# Minibinder replacements against an Aha1-like domain from Proteiniclasticum

The target is the Activator of Hsp90 ATPase homologue 1/2-like C-terminal domain-containing protein from Proteiniclasticum.

Target sequence: MNKDAIKICVKLPAVTKTVYETMLDPTKICFWRVPKDMECTLHEFQPFVGGWIRISLTYLDDTQVGKTGEHTDTYHGRFMELKPYEKIVEELQFESAEESLKNRMTLTFLLEEIKEGTKLTVIHEGLPESISMKDNEQGWLEALEQLRKILLLKEETIL

Starting binder sequence: QSIEERKRRIREEMIPEVRELKKELRQLIREMRRSGKGSPAEIEIVKDLIRDLRMVLFVLMMQQ

The predicted pose of the binder on its target:
């Protein structure tokens, strides 16, 4: 693995079609694609090639400083490739006045059918040097655990 | 009233309540930090509650 890239593999308990459609559902993004210490605000999420993406992640704790503002990490980009049930590629950039944070990042999701459901591989490339790869990897692990949880949930009454 | 209609009505009533509680809990974290009266452990418990309520909202909203 390239030193400037994060690669994570997880097994998800759903077929690739379900995982793919869940990951591209704008109504679900802020329930899973967020680290545990943050909240998600979805500004744009147009799941087609060339579609716009813009997301803000805000710390729950006011004493933490975000990458693009006091308590917030905002990024935007576009969908570069969408191969149904197999691959999602996004190109993303943090919204910052700091040039060191403006690197173009590539985020690749690969979905592969396995006996247990889906093997999801997340490859995040081009992270700015000022961002800890370990912290970013942990954020992805937290988000993917939430994705697993929402995939396990069924249409049932919970009262 | 059918059981399914009753469930839907309860979910619709609960969603705004859970959203408001999340908002209040975020404000509580801010107050605990600004006042200096919240321990790190207490703040983590409130953060855990916010995360749990996020999942509750998912369940309430996605079963429609």

All structures and effects described here are computer predictions, and none has been checked by experiment.

## Candidate 1: K22H + R51D

With K22H + R51D, predicted affinity falls. In the starting design, Lys22 on the binder's first helix forms a salt bridge with target Glu39, while Arg51 on its second helix forms one with target Asp37 and hydrogen-bonds to the backbone of target Lys36. The candidate cannot be placed on the target with confidence. Removing positive charge beside these acids is a plausible cause, though either replacement could be responsible.

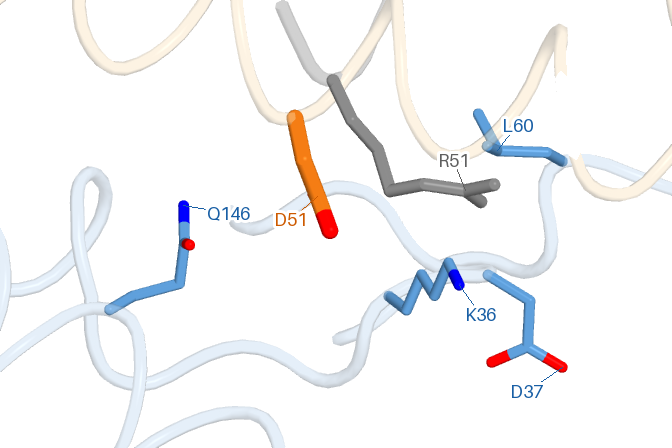
R51D near target Lys36, Asp37, Leu60 and Gln146, with the old side chain gray, the new one orange and target residues blue. These views use one predicted model apiece and draw its polar contacts as dashes; a bond that most other predictions lack is treated as absent in the text.

## Candidate 2: I10W

I10W is predicted to be harmless, without offering a gain. Binder Ile10, early in the first helix, rests against Leu159 at the target's very end, whereas tryptophan finds no lasting partner. That hydrophobic contact appears dispensable. The starting sequence remains the working design.

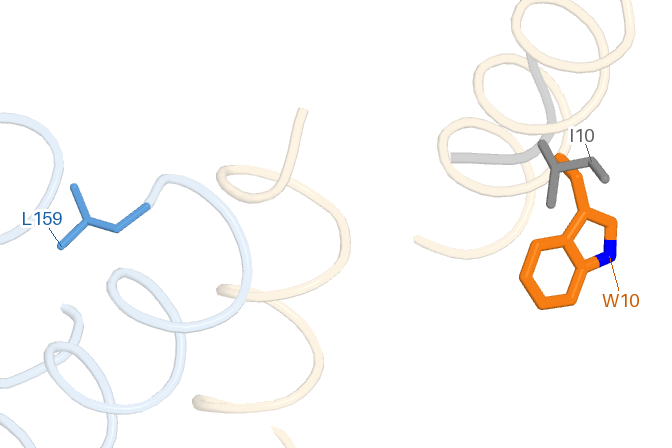
I10W shown with target Leu159.

## Candidate 3: F58I

The predicted effect of F58I is negative. Binder Phe58, on the second helix, lies against Lys28, Phe31, Ile150 and Leu153, all on target helices. With isoleucine, the binding arrangement becomes uncertain. A smaller, branched side chain probably cannot cover this largely hydrophobic patch as the flat ring does.

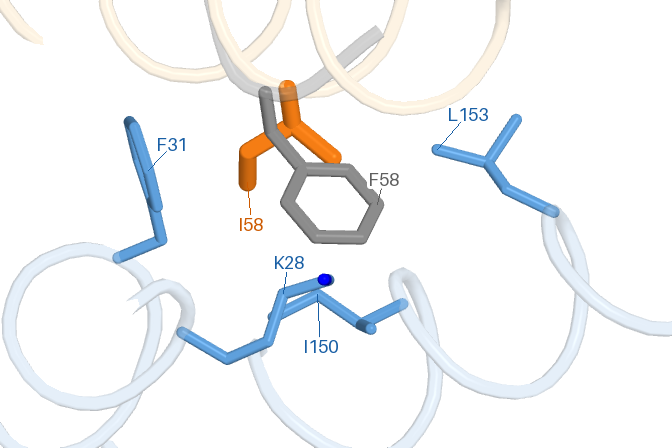
F58I among target Lys28, Phe31, Ile150 and Leu153.

## Candidate 4: K47R

K47R is expected to hurt. Lys47, on the binder's second helix, leans on target Leu60 and Asp61 and forms a salt bridge with the latter. Arginine keeps the charge, yet no reliable model of the complex emerges, so there are no new contacts to explain the loss.

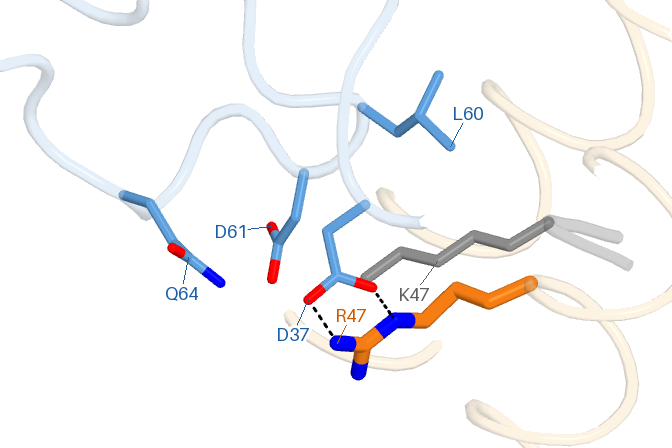
K47R with target Asp37, Leu60, Asp61 and Gln64.

## Candidate 5: M55Q

M55Q leaves predicted affinity about where it was. Met55, on the binder's second helix, only grazes target Gln146, Lys149, Ile150 and Leu153, and glutamine brushes the same residues except Ile150. Such light contact may be why a polar side chain is tolerated. The replacement is not kept.

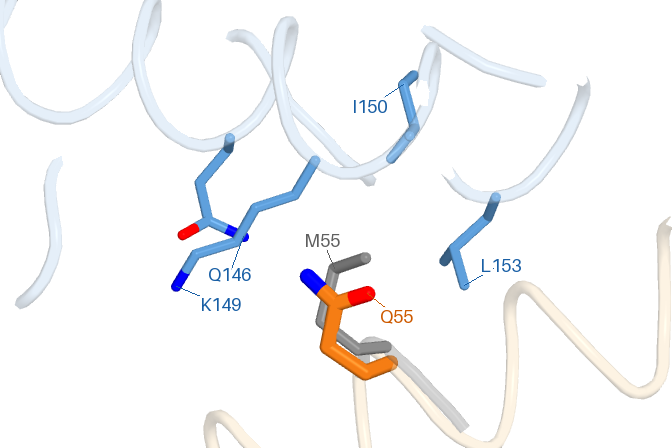
M55Q beside target Gln146, Lys149, Ile150 and Leu153.

## Candidate 6: R33K

The R33K candidate is superior by the score and becomes the working design. On the binder's first helix, lysine does what arginine did, lying against target Asp61 and Thr63 and pairing with the Asp61 charge. Elsewhere, binder Met61 gains contact with target Phe31, while binder Arg26 leaves target Leu60 and binder Val59 leaves target Ile158. The unchanged local contacts do not account for the improvement.

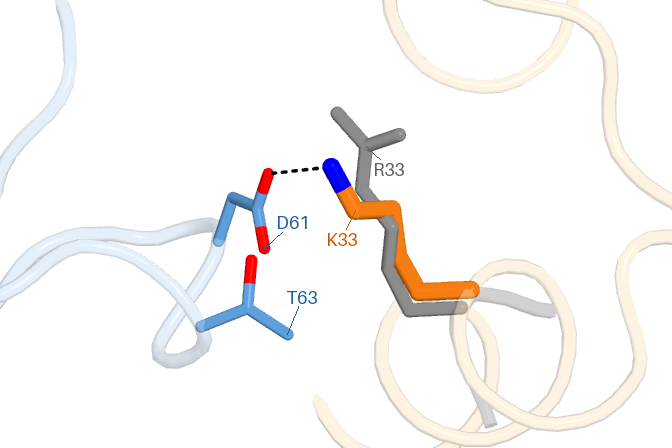
R33K next to target Asp61 and Thr63.

## Candidate 7: R26Y

Predicted affinity drops with R26Y. In the working design, Arg26 on the first helix hydrogen-bonds to the backbone of target Tyr59. Tyrosine keeps that bond and adds contact with target Leu60, although binder Met62 loses touch with target Lys154. Arginine's positive charge may matter on this acidic part of the target, but the contacts alone leave the decline unexplained.

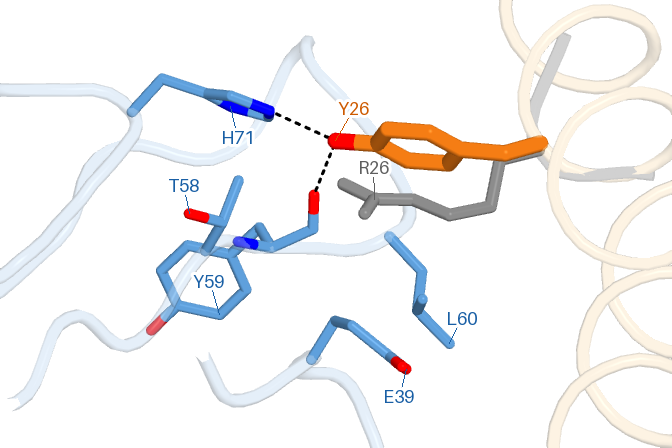
R26Y with target Glu39, Thr58, Tyr59, Leu60 and His71.

## Candidate 8: E44M + R54E

Together, E44M + R54E are predicted to be harmful. Both lie on the binder's second helix. Methionine removes the like-charge pairing of Glu44 with target Asp37, but makes only glancing contact with target Lys36. Arg54 packs against target Phe31, hydrogen-bonds to the target's Met38 backbone and forms a salt bridge with target Glu39. Glutamate retains only the Phe31 contact, and the binder shifts. The charge reversal is the likelier culprit, though it is not tested alone.

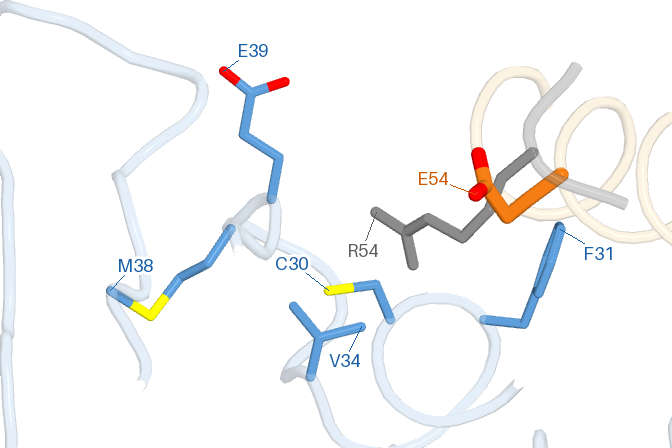
R54E with target Cys30, Phe31, Val34, Met38 and Glu39.

## Candidate 9: R26N

R26N makes predicted affinity fall sharply. Asparagine loses binder Arg26's hydrogen bond to the target's Tyr59 backbone and scarcely reaches target Glu39 and Leu60. The binder moves, and its Arg30 loses a salt bridge with target Asp62. Since the longer tyrosine kept the backbone bond and cost less, both reach and charge seem to count here.

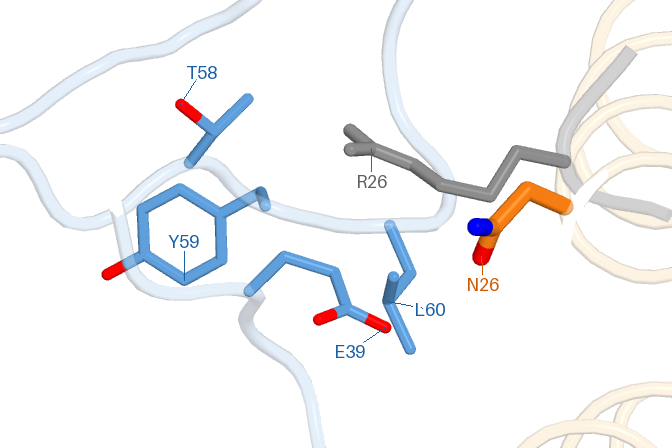
R26N near target Glu39, Thr58, Tyr59 and Leu60.

## Candidate 10: R54K

R54K gives a candidate that is inferior by the score. Lysine at binder position 54 still touches target Phe31, but the Met38 backbone bond and Glu39 salt bridge disappear, and the binder repositions. Charge alone is apparently insufficient: arginine's broad guanidinium group can serve both target partners at once, which lysine's single amino group does not do here.

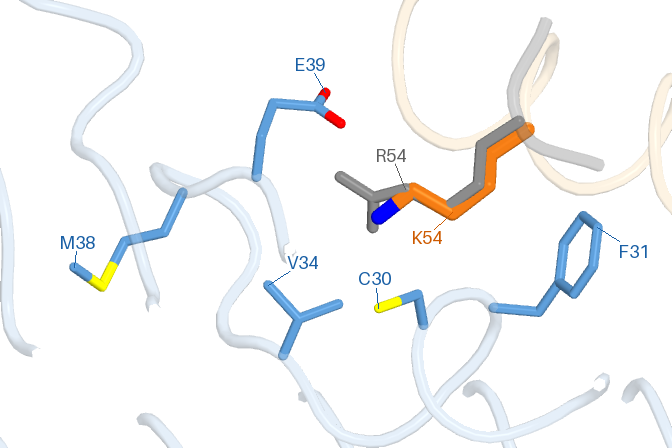
R54K with target Cys30, Phe31, Val34, Met38 and Glu39.

## Candidate 11: K47R

Tried on the working design that now carries Lys33, K47R has a strongly negative predicted effect. Binder Lys47 here rests on target Leu60, while arginine instead forms a salt bridge with target Asp61. Meanwhile, binder Arg30 loses its bridge to target Asp62 and binder Lys33 leaves target Thr63. Arginine may disturb the first helix's hold on this loop, so a new salt bridge need not be a net gain.

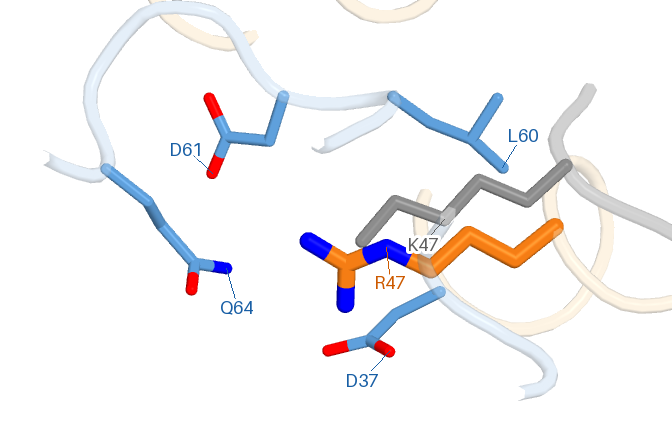
K47R beside target Asp37, Leu60, Asp61 and Gln64.

## Candidate 12: R26D + F58L

R26D + F58L is expected to hurt badly. The pair removes both binder Arg26, with its bond to the target's Tyr59 backbone, and the Phe58 ring from the patch around target Phe31. The prediction no longer settles on a dependable arrangement. A short acid facing an acidic region and a smaller hydrophobic side chain could each contribute.

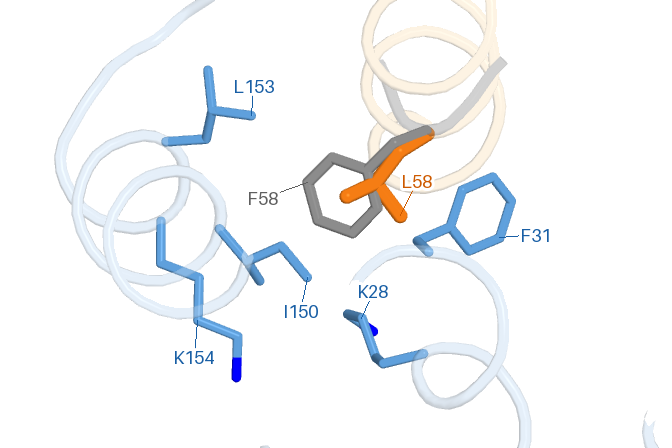
F58L among target Lys28, Phe31, Ile150, Leu153 and Lys154.

## Candidate 13: F58V

F58V lowers predicted affinity. Valine at binder position 58 still meets target Phe31, Ile150 and Leu153, but falls short of Lys28. As with isoleucine, being hydrophobic does not seem to make up for lacking the ring's size and shape.

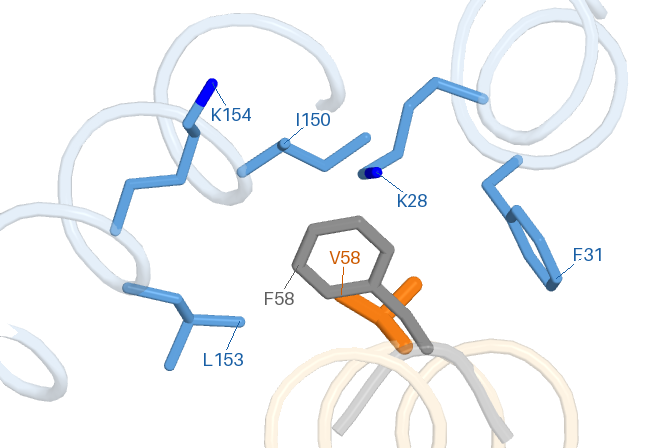
F58V among target Lys28, Phe31, Ile150, Leu153 and Lys154.

## Candidate 14: I50K + R54K

The combination I50K + R54K is predicted to be harmful. Ile50, on the binder's second helix, touches target Leu60, and lysine keeps that contact while adding a salt bridge to target Glu39. Binder Lys54 stays on target Phe31 but trades arginine's Met38 and Glu39 interactions for a hydrogen bond to the target's Cys30 backbone. The binder shifts, and its Lys22 also lets go of Glu39. Supplying the charge from another position does not appear to substitute for Arg54.

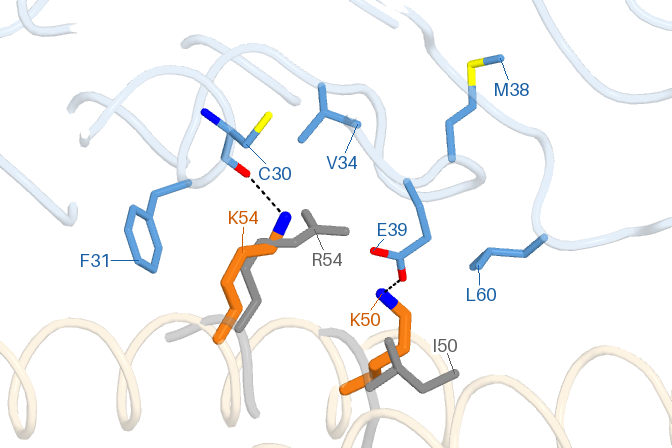
R54K and I50K with target Cys30, Phe31, Val34, Met38, Glu39 and Leu60.

## Candidate 15: I29M + R51H

For I29M + R51H, the predicted effect is negative. On the binder's first helix, methionine extends Ile29's contact with target Asp61 to include Leu60. Histidine at binder position 51 still touches target Lys36 and hydrogen-bonds to target Gln146, but gives up arginine's Lys36 backbone bond and Asp37 salt bridge as the binder moves. Those losses may outweigh the gains, although the two replacements cannot be judged separately.

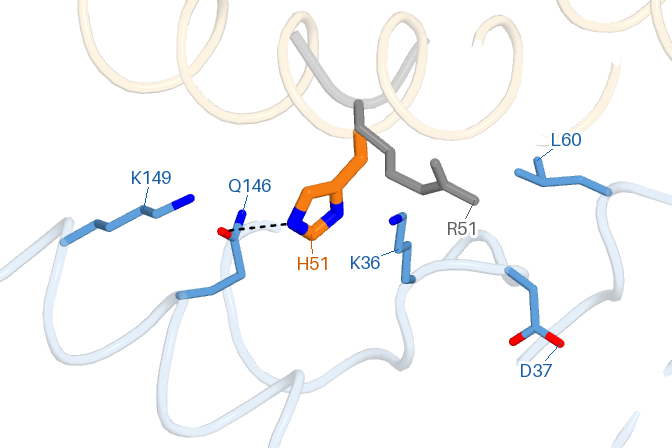
R51H with target Lys36, Asp37, Leu60, Gln146 and Lys149.

## Candidate 16: R30N

Predicted affinity rises with R30N, which joins the working design. Arg30, on the binder's first helix, forms a salt bridge with target Asp62. Asparagine still touches that residue but hydrogen-bonds instead to the backbones of target Leu60 and Asp62. The binder shifts: its Arg26 gains a bond to the Leu60 backbone and its Glu44 pairs with target Lys36, whose backbone bond with binder Arg51 is lost. A short amide probably lets the helix fit the target loop more closely.

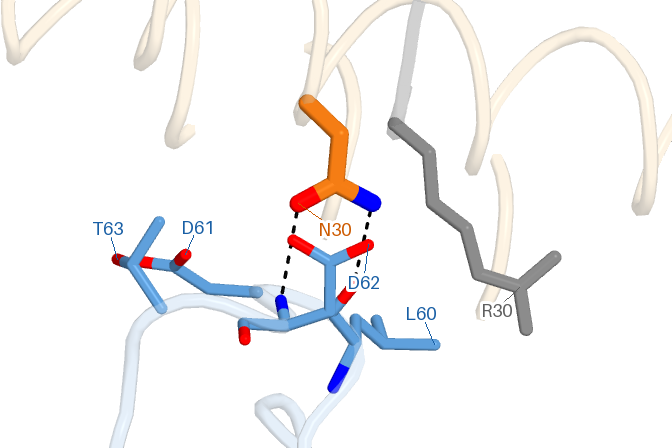
R30N beside target Leu60, Asp61, Asp62 and Thr63.

## Candidate 17: R34H + K47Y

R34H + K47Y is expected to help, and both replacements are carried forward. On the binder's first helix, His34 exchanges arginine's salt bridge with target Asp62 for a hydrogen bond. Binder Lys47, which by now lies against target Lys36 and Asp37, loses its bridge to Asp37 on becoming tyrosine, but the ring keeps both contacts and also reaches target Leu60. Packing across the two target loops may be worth more than the charges, though neither replacement can be credited alone.

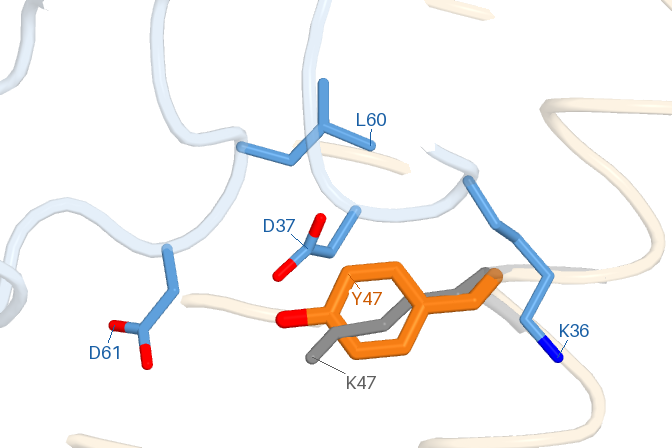
K47Y with target Lys36, Asp37, Leu60 and Asp61.

## Candidate 18: F58L

On its own, F58L is inferior to the working design by the score. Leucine at binder position 58 reaches target Lys28, Phe31 and Ile150 but misses Leu153, and binder Met61 comes away from target Phe31. Like the other aliphatic side chains, it seems too small to span the patch.

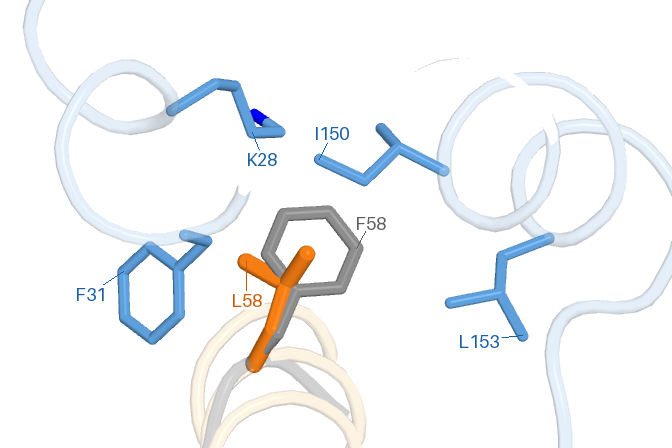
F58L among target Lys28, Phe31, Ile150 and Leu153.

## Candidate 19: E44D

E44D is predicted to make little difference and is not kept. Aspartate at binder position 44 preserves glutamate's salt bridge with target Lys36, suggesting that either length of acid can reach this flexible partner.

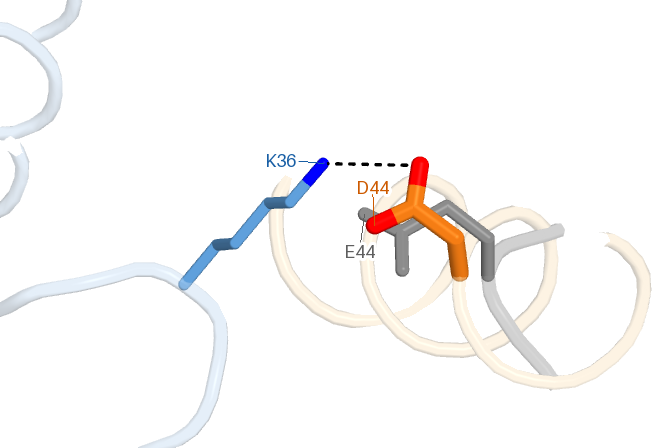
E44D next to target Lys36.

## The final design

The best design overall is candidate 17, carrying R30N + R33K + R34H + K47Y. Its predicted affinity is far above that of the starting design, and its interface is modelled with confidence.

Final binder sequence: QSIEERKRRIREEMIPEVRELKKELRQLINEMKHSGKGSPAEIEIVYDLIRDLRMVLFVLMMQQ

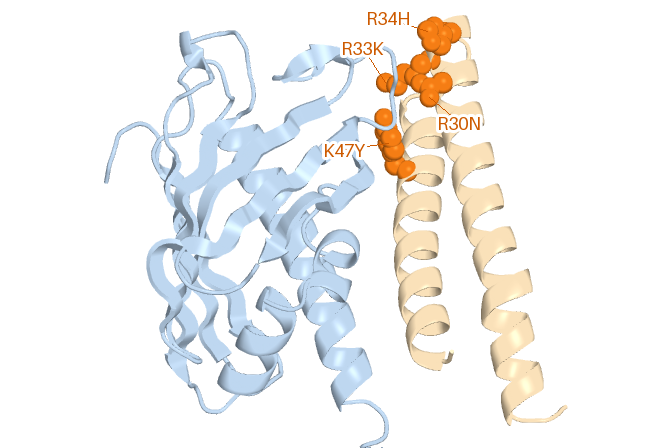
The whole final complex, with the target pale blue, the binder pale orange and side chains that differ from the start shown as orange spheres.

## What this target wants from a binder

The predictions favor a large aromatic side chain on the target's helical patch of Lys28, Phe31, Ile150 and Leu153. Binder Phe58 fills that role, with Met55, Val59 and Met61 around it, and isoleucine, valine and leucine are all expected to bind less well in its place.

They also favor arginine at binder positions 54 and 26. Arg54 links target Phe31, the Met38 backbone and Glu39, while Arg26 reaches the backbones of target Tyr59 and Leu60. Even lysine falls short at 54, and tyrosine or especially asparagine does so at 26. Binder Lys22 and Arg51 are reasonable to retain, though they were only changed alongside other residues.

Along the target loop from Leu60 to Asp62, the predictions prefer a short amide at binder position 30 that bonds to the backbone, and lysine over arginine at 33. Binder His34 and Tyr47 are favored as a pair, with the tyrosine joining Ile50 on target Leu60. Either acid at binder position 44 can pair with target Lys36, and positions 10 and 55 tolerated their replacements in the starting design.

The changes to avoid, by these predictions, are shrinking Phe58, replacing Arg26 or Arg54, and putting arginine at 47. Acids at binder positions 26, 51 and 54, near the target's own acids, are also suspect, though each appeared only in a pair.